Interviewer: The starting design is a 65-residue minibinder against a Coenzyme Q-binding protein COQ10 START domain-containing protein from Gammaproteobacteria.

The target sequence is: MENNNSQRYFYPSVPFTKTLHMERTIMAPAAEVWAVVGNFSAFDRFTDGLGKCQMIGEDIGQVRVKTFDSGDFVVDQLSYRDEKEMKMHFNIINTSLNIRNLWEFLRVEVISSNESKVVWEMAGEPKLGLQEELEKFLTDFAEDALENIKNICIEYENSTN

The starting binder is: SKILKAEAKDILKTLVEAFPKNSTDPERFQRIKDGLARIEKKVDKHEDEVSADEFVQDLVVVLRQ

Folding the sequences together gives this model.
Amino acid sequence: MENNNSQRYFYPSVPFTKTLHMERTIMAPAAEVWAVVGNFSAFDRFTDGLGKCQMIGEDIGQVRVKTFDSGDFVVDQLSYRDEKEMKMHFNIINTSLNIRNLWEFLRVEVISSNESKVVWEMAGEPKLGLQEELEKFLTDFAEDALENIKNICIEYENSTN
Amino acid sequence: SKILKAEAKDILKTLVEAFPKNSTDPERFQRIKDGLARIEKKVDKHEDEVSADEFVQDLVVVLRQ
Repeated sequence: MENNNSQRYFYPSVPFTKTLHMERTIMAPAAEVWAVVGNFSAFDRFTDGLGKCQMIGEDIGQVRVKTFDSGDFVVDQLSYRDEKEMKMHFNIINTSLNIRNLWEFLRVEVISSNESKVVWEMAGEPKLGLQEELEKFLTDFAEDALENIKNICIEYENSTN
Repeated sequence: SKILKAEAKDILKTLVEAFPKNSTDPERFQRIKDGLARIEKKVDKHEDEVSADEFVQDLVVVLRQ
């Protein structure tokens, strides 16, 4: 019998069917890209409209409270992280947005010493309305963030050459 | 790890103020608001700091109701 199940109660089941796949190739070393996209506490660097990011706890299980300029909030939790794989998974616990459930899977893949690929996959469902409307919202959000991540990495690479 | 009492209270205030006014499940909405209030009372019993792990655990349980 399991005596402490608090972490299990806090993590929803990971859906095996991912509904979205976004990716962006970036002309920068993977370590530099991971330093940007893999920083769970600093998503405001590339997330337009994110005004406040408050962190609670450390490592796997830490919670992030994001407050947007719109007045919306997202509370999510880090469920997986591996520095060698350059992978990070997190899921929404609660939000004011029209999102009932959302799992996000981020990774950086090495293409060459100066070329990398960010892969961002998601599985989720809306509180109300059509799945396709949620997916368009998430796609637009992620593509905007990926463009910002690219620009950050390219600007850093240019400044160090 | 620890979180300052003031920081924990600020997070709770942020959530209460930003929580949706319109809900498809008003009973769940009220249970969450009541849970946040209970967490605040628990935090208030501390002088300066609270356990970050305990605060996270309490918060997640309430928010997933």

How does the binder sit?

Designer: Its first and third helices lie against the target's strands. In helix 1, D10 forms a salt bridge with target K52 and a hydrogen bond to Q54, while L15, A18 and F19 gather around target F73. Binder I3, I11, F55 and V56 cover target I56, and L63 and R64, ending helix 3, meet target I93. All structures and effects described here come from computation, not experiment.

Interviewer: What happens with S1->H + R64->M in the binder?

Designer: The pair is computed to be unfavorable, so the start stays. Histidine adds a hydrogen bond to target E58, which serine only grazes. Methionine keeps target I93 but trades F10 for P12 and gives up arginine's charge. These contacts don't reveal which mutation costs more.

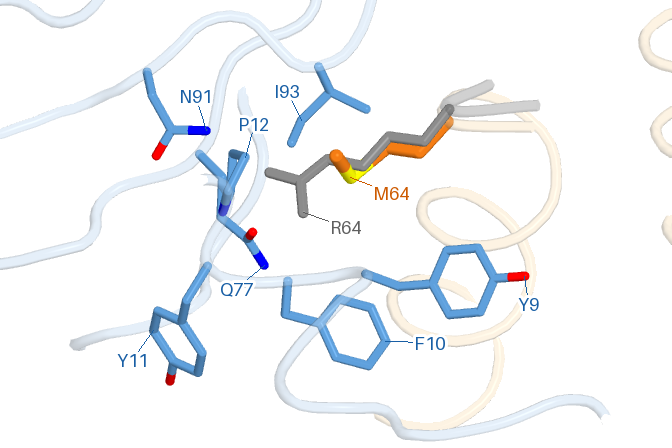
R64->M near target F10, P12 and I93, with the old side chain gray, the new one orange and target residues blue. Each close-up shows one of several predicted models, with close polar atoms joined by dashes; the text goes by what most predictions agree on, which may be fewer bonds.

Interviewer: And V60->I, in helix 3?

Designer: That is expected to enhance affinity, and it becomes the best design so far. Valine hardly reaches target V63, Q77 and I93, whereas isoleucine packs against I93. The extra carbon probably closes a gap between hydrophobic surfaces.

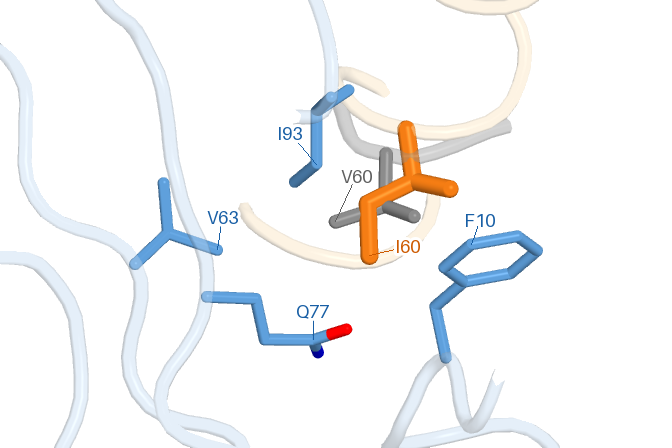
V60->I with target F10, V63, Q77 and I93.

Interviewer: Building on that, what about F19->L + R64->P?

Designer: This trial is expected to reduce affinity and is dropped. Binder F19 rests against target F73 and N94, but leucine only brushes F73. Proline keeps target I93 and loses F10. Either lost aromatic packing or proline disturbing the end of helix 3 could be responsible.

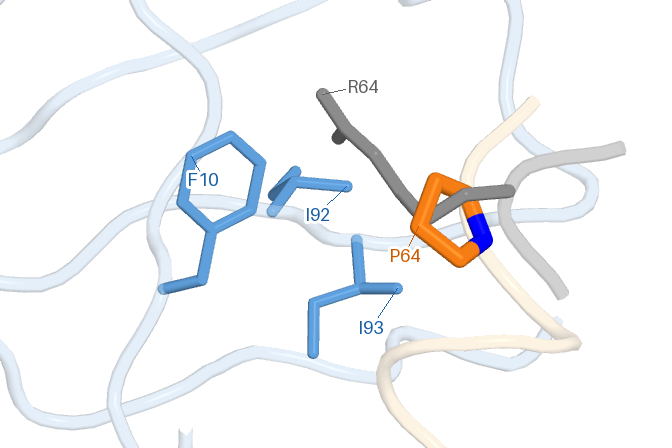
R64->P beside target F10, I92 and I93.

Interviewer: How does K2->L + V61->A fare?

Designer: Predicted affinity is essentially unchanged, and neither is kept. Position 2 in the binder's opening strand and position 61 in helix 3 have no lasting contact with the target before or after, which fits the result.

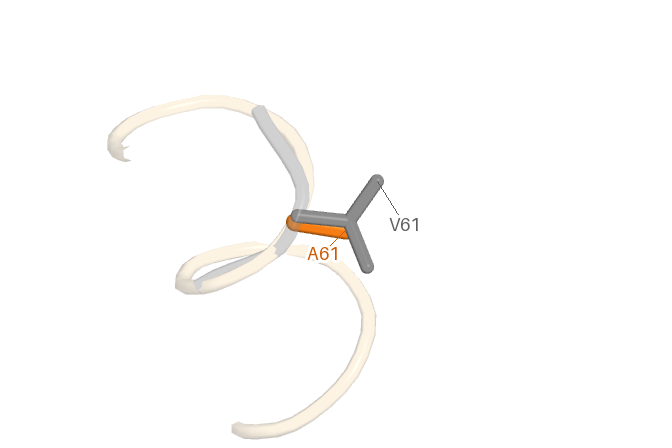
V61->A, with no target residue close enough to be drawn.

Interviewer: What does D10->Y do in helix 1?

Designer: It is computed to be strongly unfavorable, so aspartate stays. Tyrosine hydrogen-bonds to target K52 and lies against Q54, but the K52 salt bridge and Q54 hydrogen bond are gone. Although binder I60 gains contact with target V63, this polar patch seems to prefer a small, negatively charged partner.

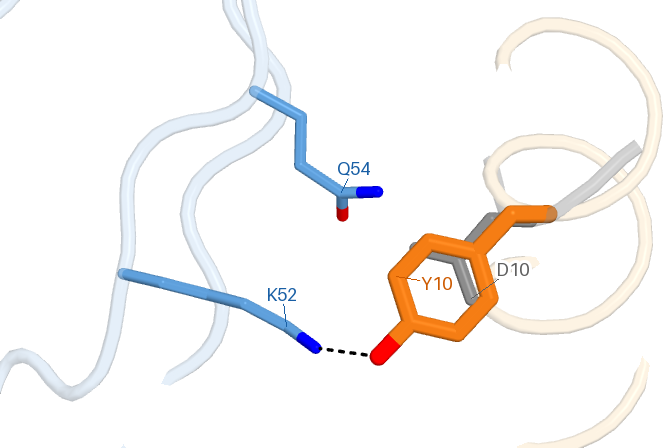
D10->Y with target K52 and Q54.

Interviewer: And D53->E + R64->Q, both in helix 3?

Designer: Together they are computed to be neutral and are not carried forward. Glutamate loses aspartate's salt bridge to target R8, and glutamine keeps target I93 while letting go of F10. Neither lost contact appears essential.

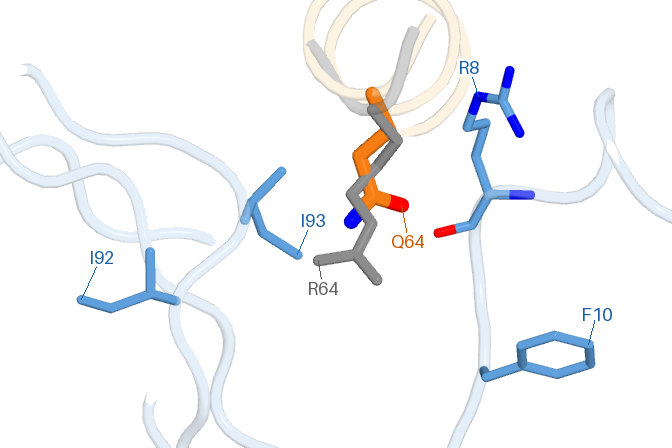
R64->Q near target R8, F10, I92 and I93.

Interviewer: What about D53->Q + L59->V in the same helix?

Designer: Those are expected to reduce affinity sharply and are set aside. The salt bridge to target R8 goes again, along with L59's faint contact with target I56. The previous trial tolerates losing that bridge, so suspicion falls on removing the negative charge or on valine, which suits helices less well than leucine.

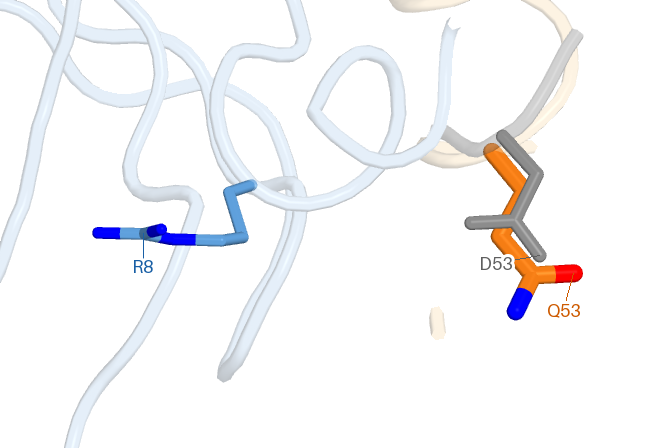
D53->Q beside target R8.

Interviewer: How about F19->V + Q57->M?

Designer: The combination is computed to be unfavorable, leaving the best design so far unchanged. Valine still meets target F73 but loses N94, and binder L63 slips off target I93. Methionine in helix 3 makes firmer contact with target Q7 than glutamine does, though apparently too little to compensate.

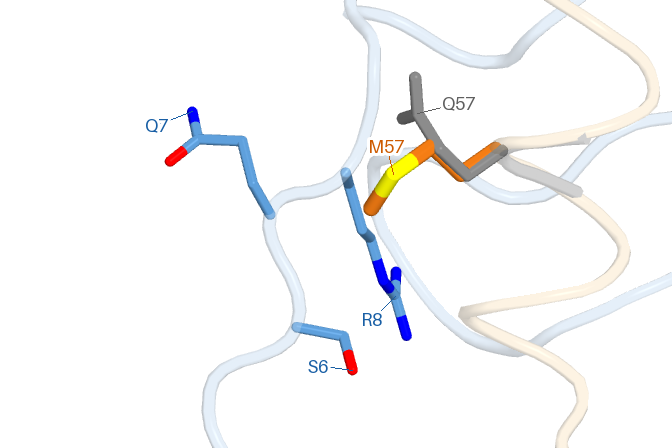
Q57->M with target S6, Q7 and R8.

Interviewer: What comes of R28->Y + Q57->D?

Designer: This pair is computed to be favorable, and both join I60 in the best design so far. In helix 2, arginine only skims target N94, whereas tyrosine hydrogen-bonds to it. Aspartate lies at the fringe of target R8 and Y9, where its charge may complement the arginine. Either mutation could contribute.

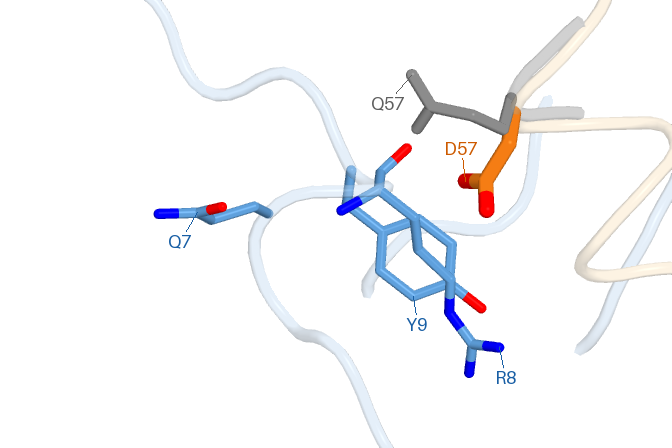
Q57->D with target Q7, R8 and Y9.

Interviewer: And changing those positions again, with Y28->K + D57->R?

Designer: Expected affinity falls steeply, so Y28 and D57 remain. Lysine loses the hydrogen bond to target N94. Arginine gains packing against target Q7 but puts a positive charge near target R8, possibly adding repulsion to that loss.

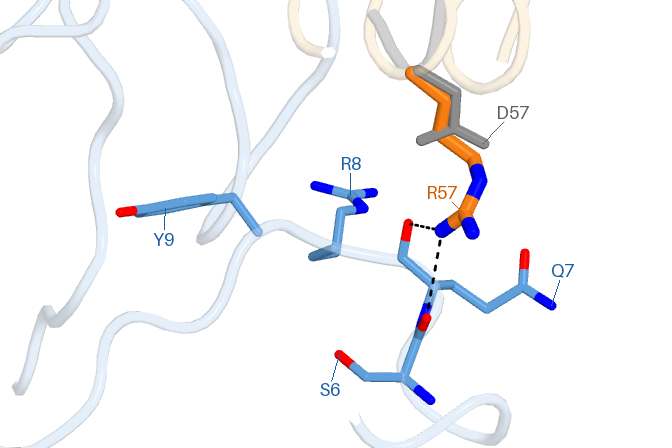
D57->R near target S6, Q7, R8 and Y9.

Interviewer: What does A52->W do in helix 3?

Designer: It is computed to be unfavorable and is not kept. Alanine lightly touches target I56 and G57. Tryptophan settles against G57, but binder S1 loses target E58 and binder F19 loses target N94. The bulky ring may shift how the whole binder sits.

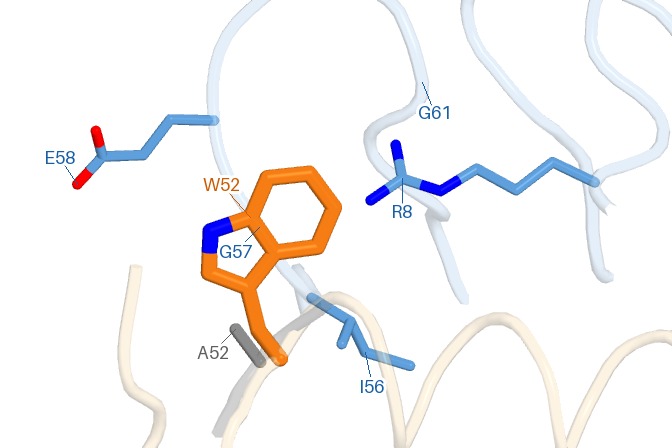
A52->W with target I56, G57 and E58.

Interviewer: How about D53->E + D57->E?

Designer: No appreciable change in affinity is expected, and the aspartates stay. Their marginal contacts around target R8 and Y9 disappear while the negative charges remain, suggesting that a precise fit matters little here.

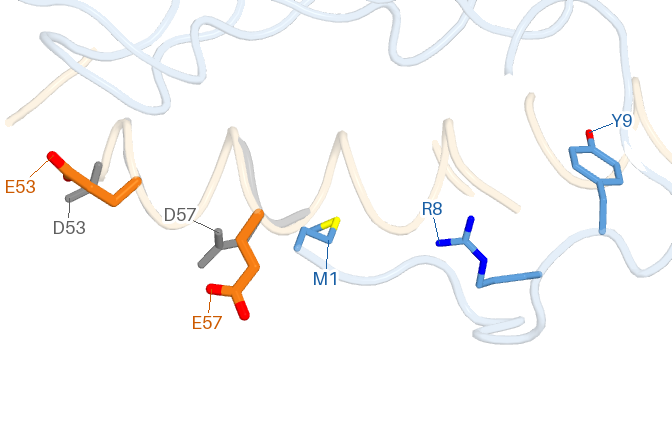
D53->E + D57->E near target M1, R8 and Y9.

Interviewer: And I3->L + R64->Q?

Designer: The computed outcome is about level, so neither is adopted. Leucine in the opening strand has a looser hold on target I56. Glutamine reproduces arginine's packing against target I93 and its hydrogen bond to that residue's backbone, so position 64 seems not to need a charge.

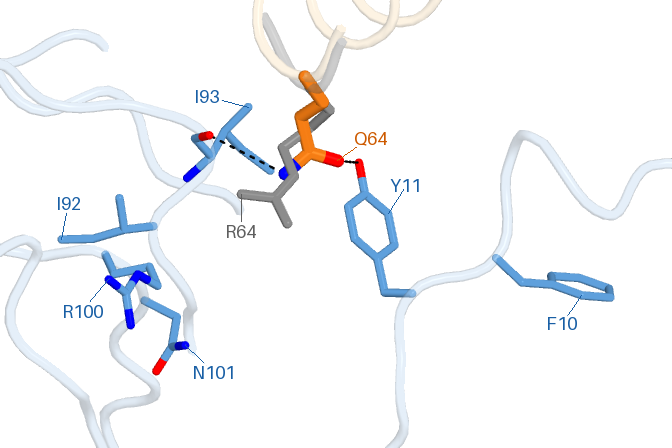
R64->Q with target F10, Y11, I92 and I93.

Interviewer: What happens with S23->T + V56->G?

Designer: They are expected to enhance affinity, giving a new best design so far. Loop position 23 has no steady target contact either way. Glycine in helix 3 gives up valine's packing against target Y9, I56 and V63, and binder I3 also loses I56. Elsewhere, binder L15 picks up target F73, and binder K21 gains target D72 and S96. Removing the side chain may let the binder settle differently, though threonine could also reshape the loop near K21.

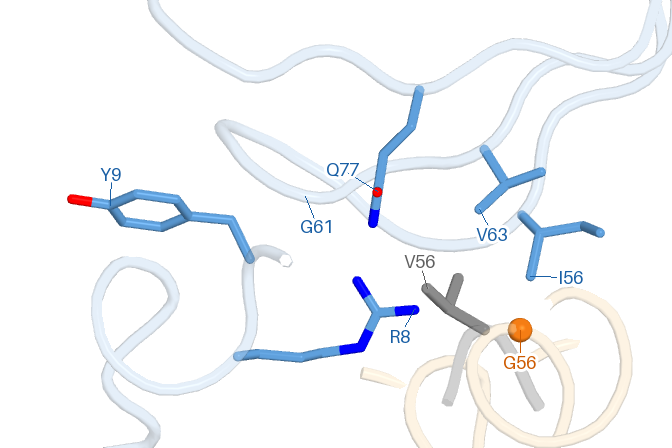
V56->G with target Y9, I56 and V63.

Interviewer: From there, what about Y28->I + R64->L?

Designer: That is computed to be highly unfavorable and is discarded. Isoleucine cannot supply the side-chain hydrogen bond to target N94, although leucine keeps target I93 and adds Y11. Binder L15 also leaves target V65, and binder K21 leaves target D72 and S96, so the disturbance extends to helix 1.

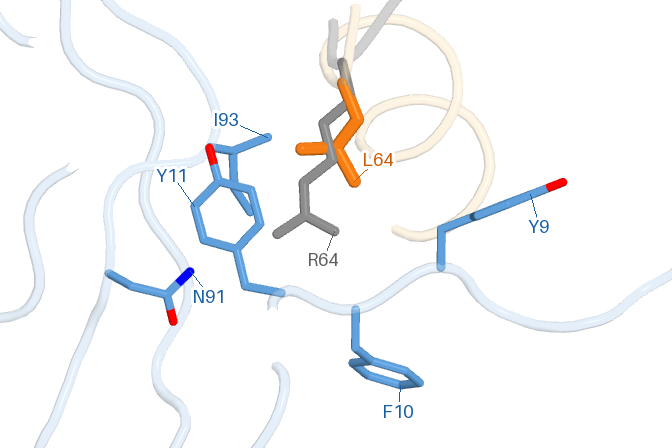
R64->L near target F10, Y11 and I93.

Interviewer: And I60->Q alone?

Designer: It is expected to reduce affinity greatly, so isoleucine stays. Glutamine still touches target V63 and I93, but placing a polar amide between hydrophobic side chains probably costs favorable interactions with water. Binder K21 also loses target G71, D72 and S96. A new hydrogen bond from binder R64 to target Q77 does not make up the difference.

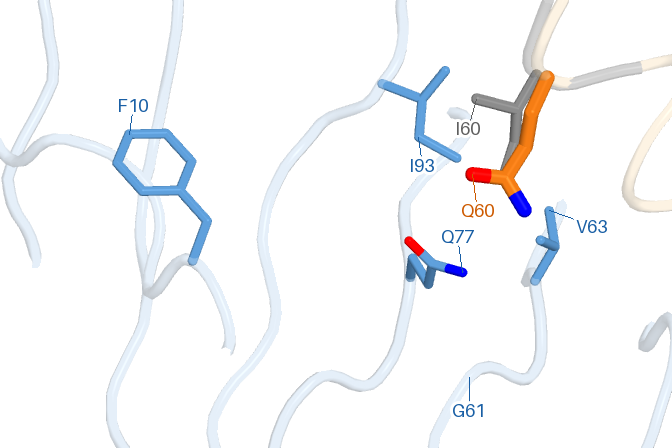
I60->Q with target V63, Q77 and I93.

Interviewer: How does S1->T + Y28->L turn out?

Designer: It is computed to be markedly unfavorable, and neither is retained. Threonine preserves serine's contact with target E58, while leucine loses the bond to target N94. Binder L15 and K21 suffer the same losses as in the Y28->I trial. This points toward the tyrosine, though it is never changed alone.

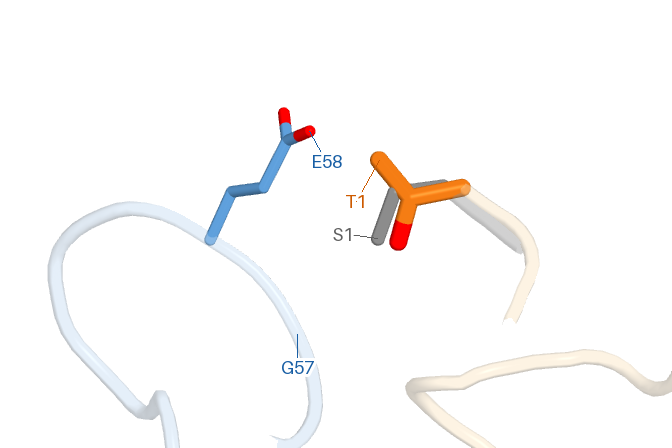
S1->T beside target G57 and E58.

Interviewer: What about E17->G + D53->E?

Designer: The pair is expected to reduce affinity and is left out. Neither position holds the target before or after, yet binder K21 loses target G71, D72 and S96. Since D53->E appears in neutral pairs earlier, glycine loosening helix 1 is a plausible but unproven cause.

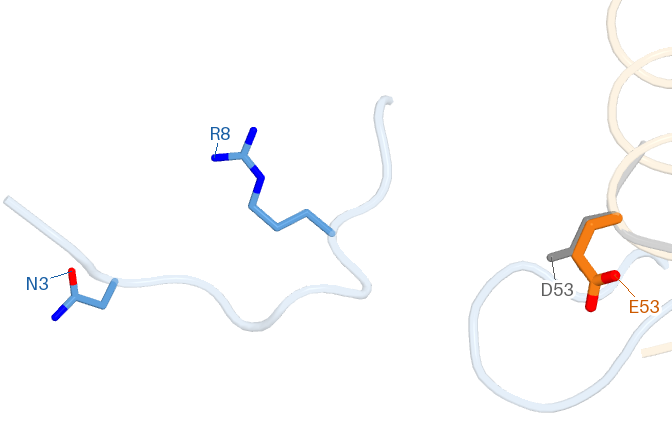
D53->E near target N3 and R8.

Interviewer: And S1->A + A52->M?

Designer: These are computed to be very unfavorable and are not kept. Alanine loses target E58, while methionine presses against target I56 and G57. New contacts form with target T67 and Q7, but binder K21 leaves target D72 and S96, and binder N22 leaves target F73. As with tryptophan, bulk at position 52 may displace the binder, though S1->A could share the cost.

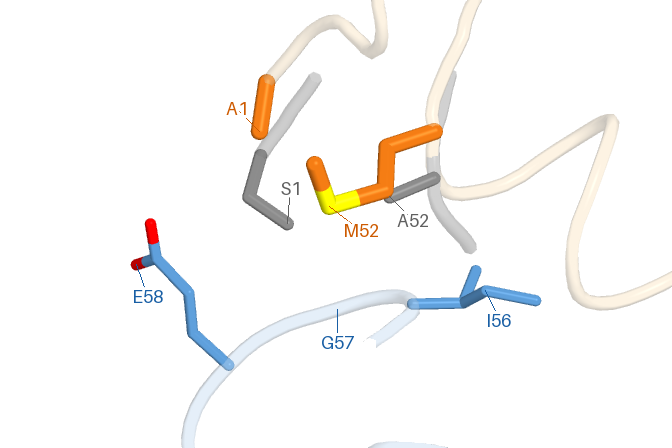
S1->A + A52->M with target I56, G57 and E58.

Interviewer: Which design is best overall?

Designer: The one carrying S23->T + R28->Y + V56->G + Q57->D + V60->I. It is computed to be far more favorable than the start, and its interface is predicted with confidence.

Its sequence is: SKILKAEAKDILKTLVEAFPKNTTDPEYFQRIKDGLARIEKKVDKHEDEVSADEFGDDLIVVLRQ

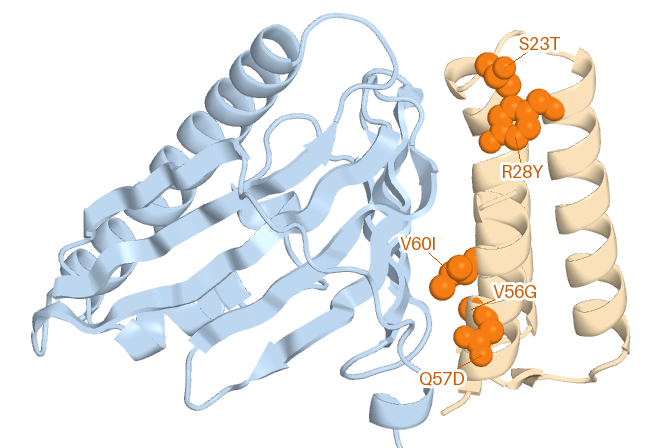
The whole final complex, with the target pale blue, the binder pale orange and side chains that differ from the start as orange spheres.

Interviewer: What does this target want from a binder?

Designer: The predictions favor hydrophobic cover over its strands. The clearest case is binder I60 against target V63 and I93, where isoleucine outperforms both valine and glutamine. Binder I11 and F55 cover target I56, L63 meets target V75, and L15, A18 and F19 surround target F73.

Around that core, they favor specific polar partners: aspartate at binder position 10 by target K52 and Q54, and probably tyrosine at 28 for target N94. In the final model, D10 keeps its Q54 hydrogen bond, binder N22 and the L63 backbone also bond to N94, and binder K21 forms a salt bridge with target D72. Along helix 3, the predictions lean toward small residues at 52 and 56 and acidic ones at 53 and 57, with arginine or glutamine at 64, though most of that evidence comes from paired mutations.

They argue against bulk at 52, a polar amide at 60 and tyrosine at 10. More tentatively, they discourage shrinking F19 or L59, replacing Y28, or putting glycine at 17. An added local contact is a poor guide by itself, because several variants gain one while losing contacts elsewhere and are predicted to bind more weakly.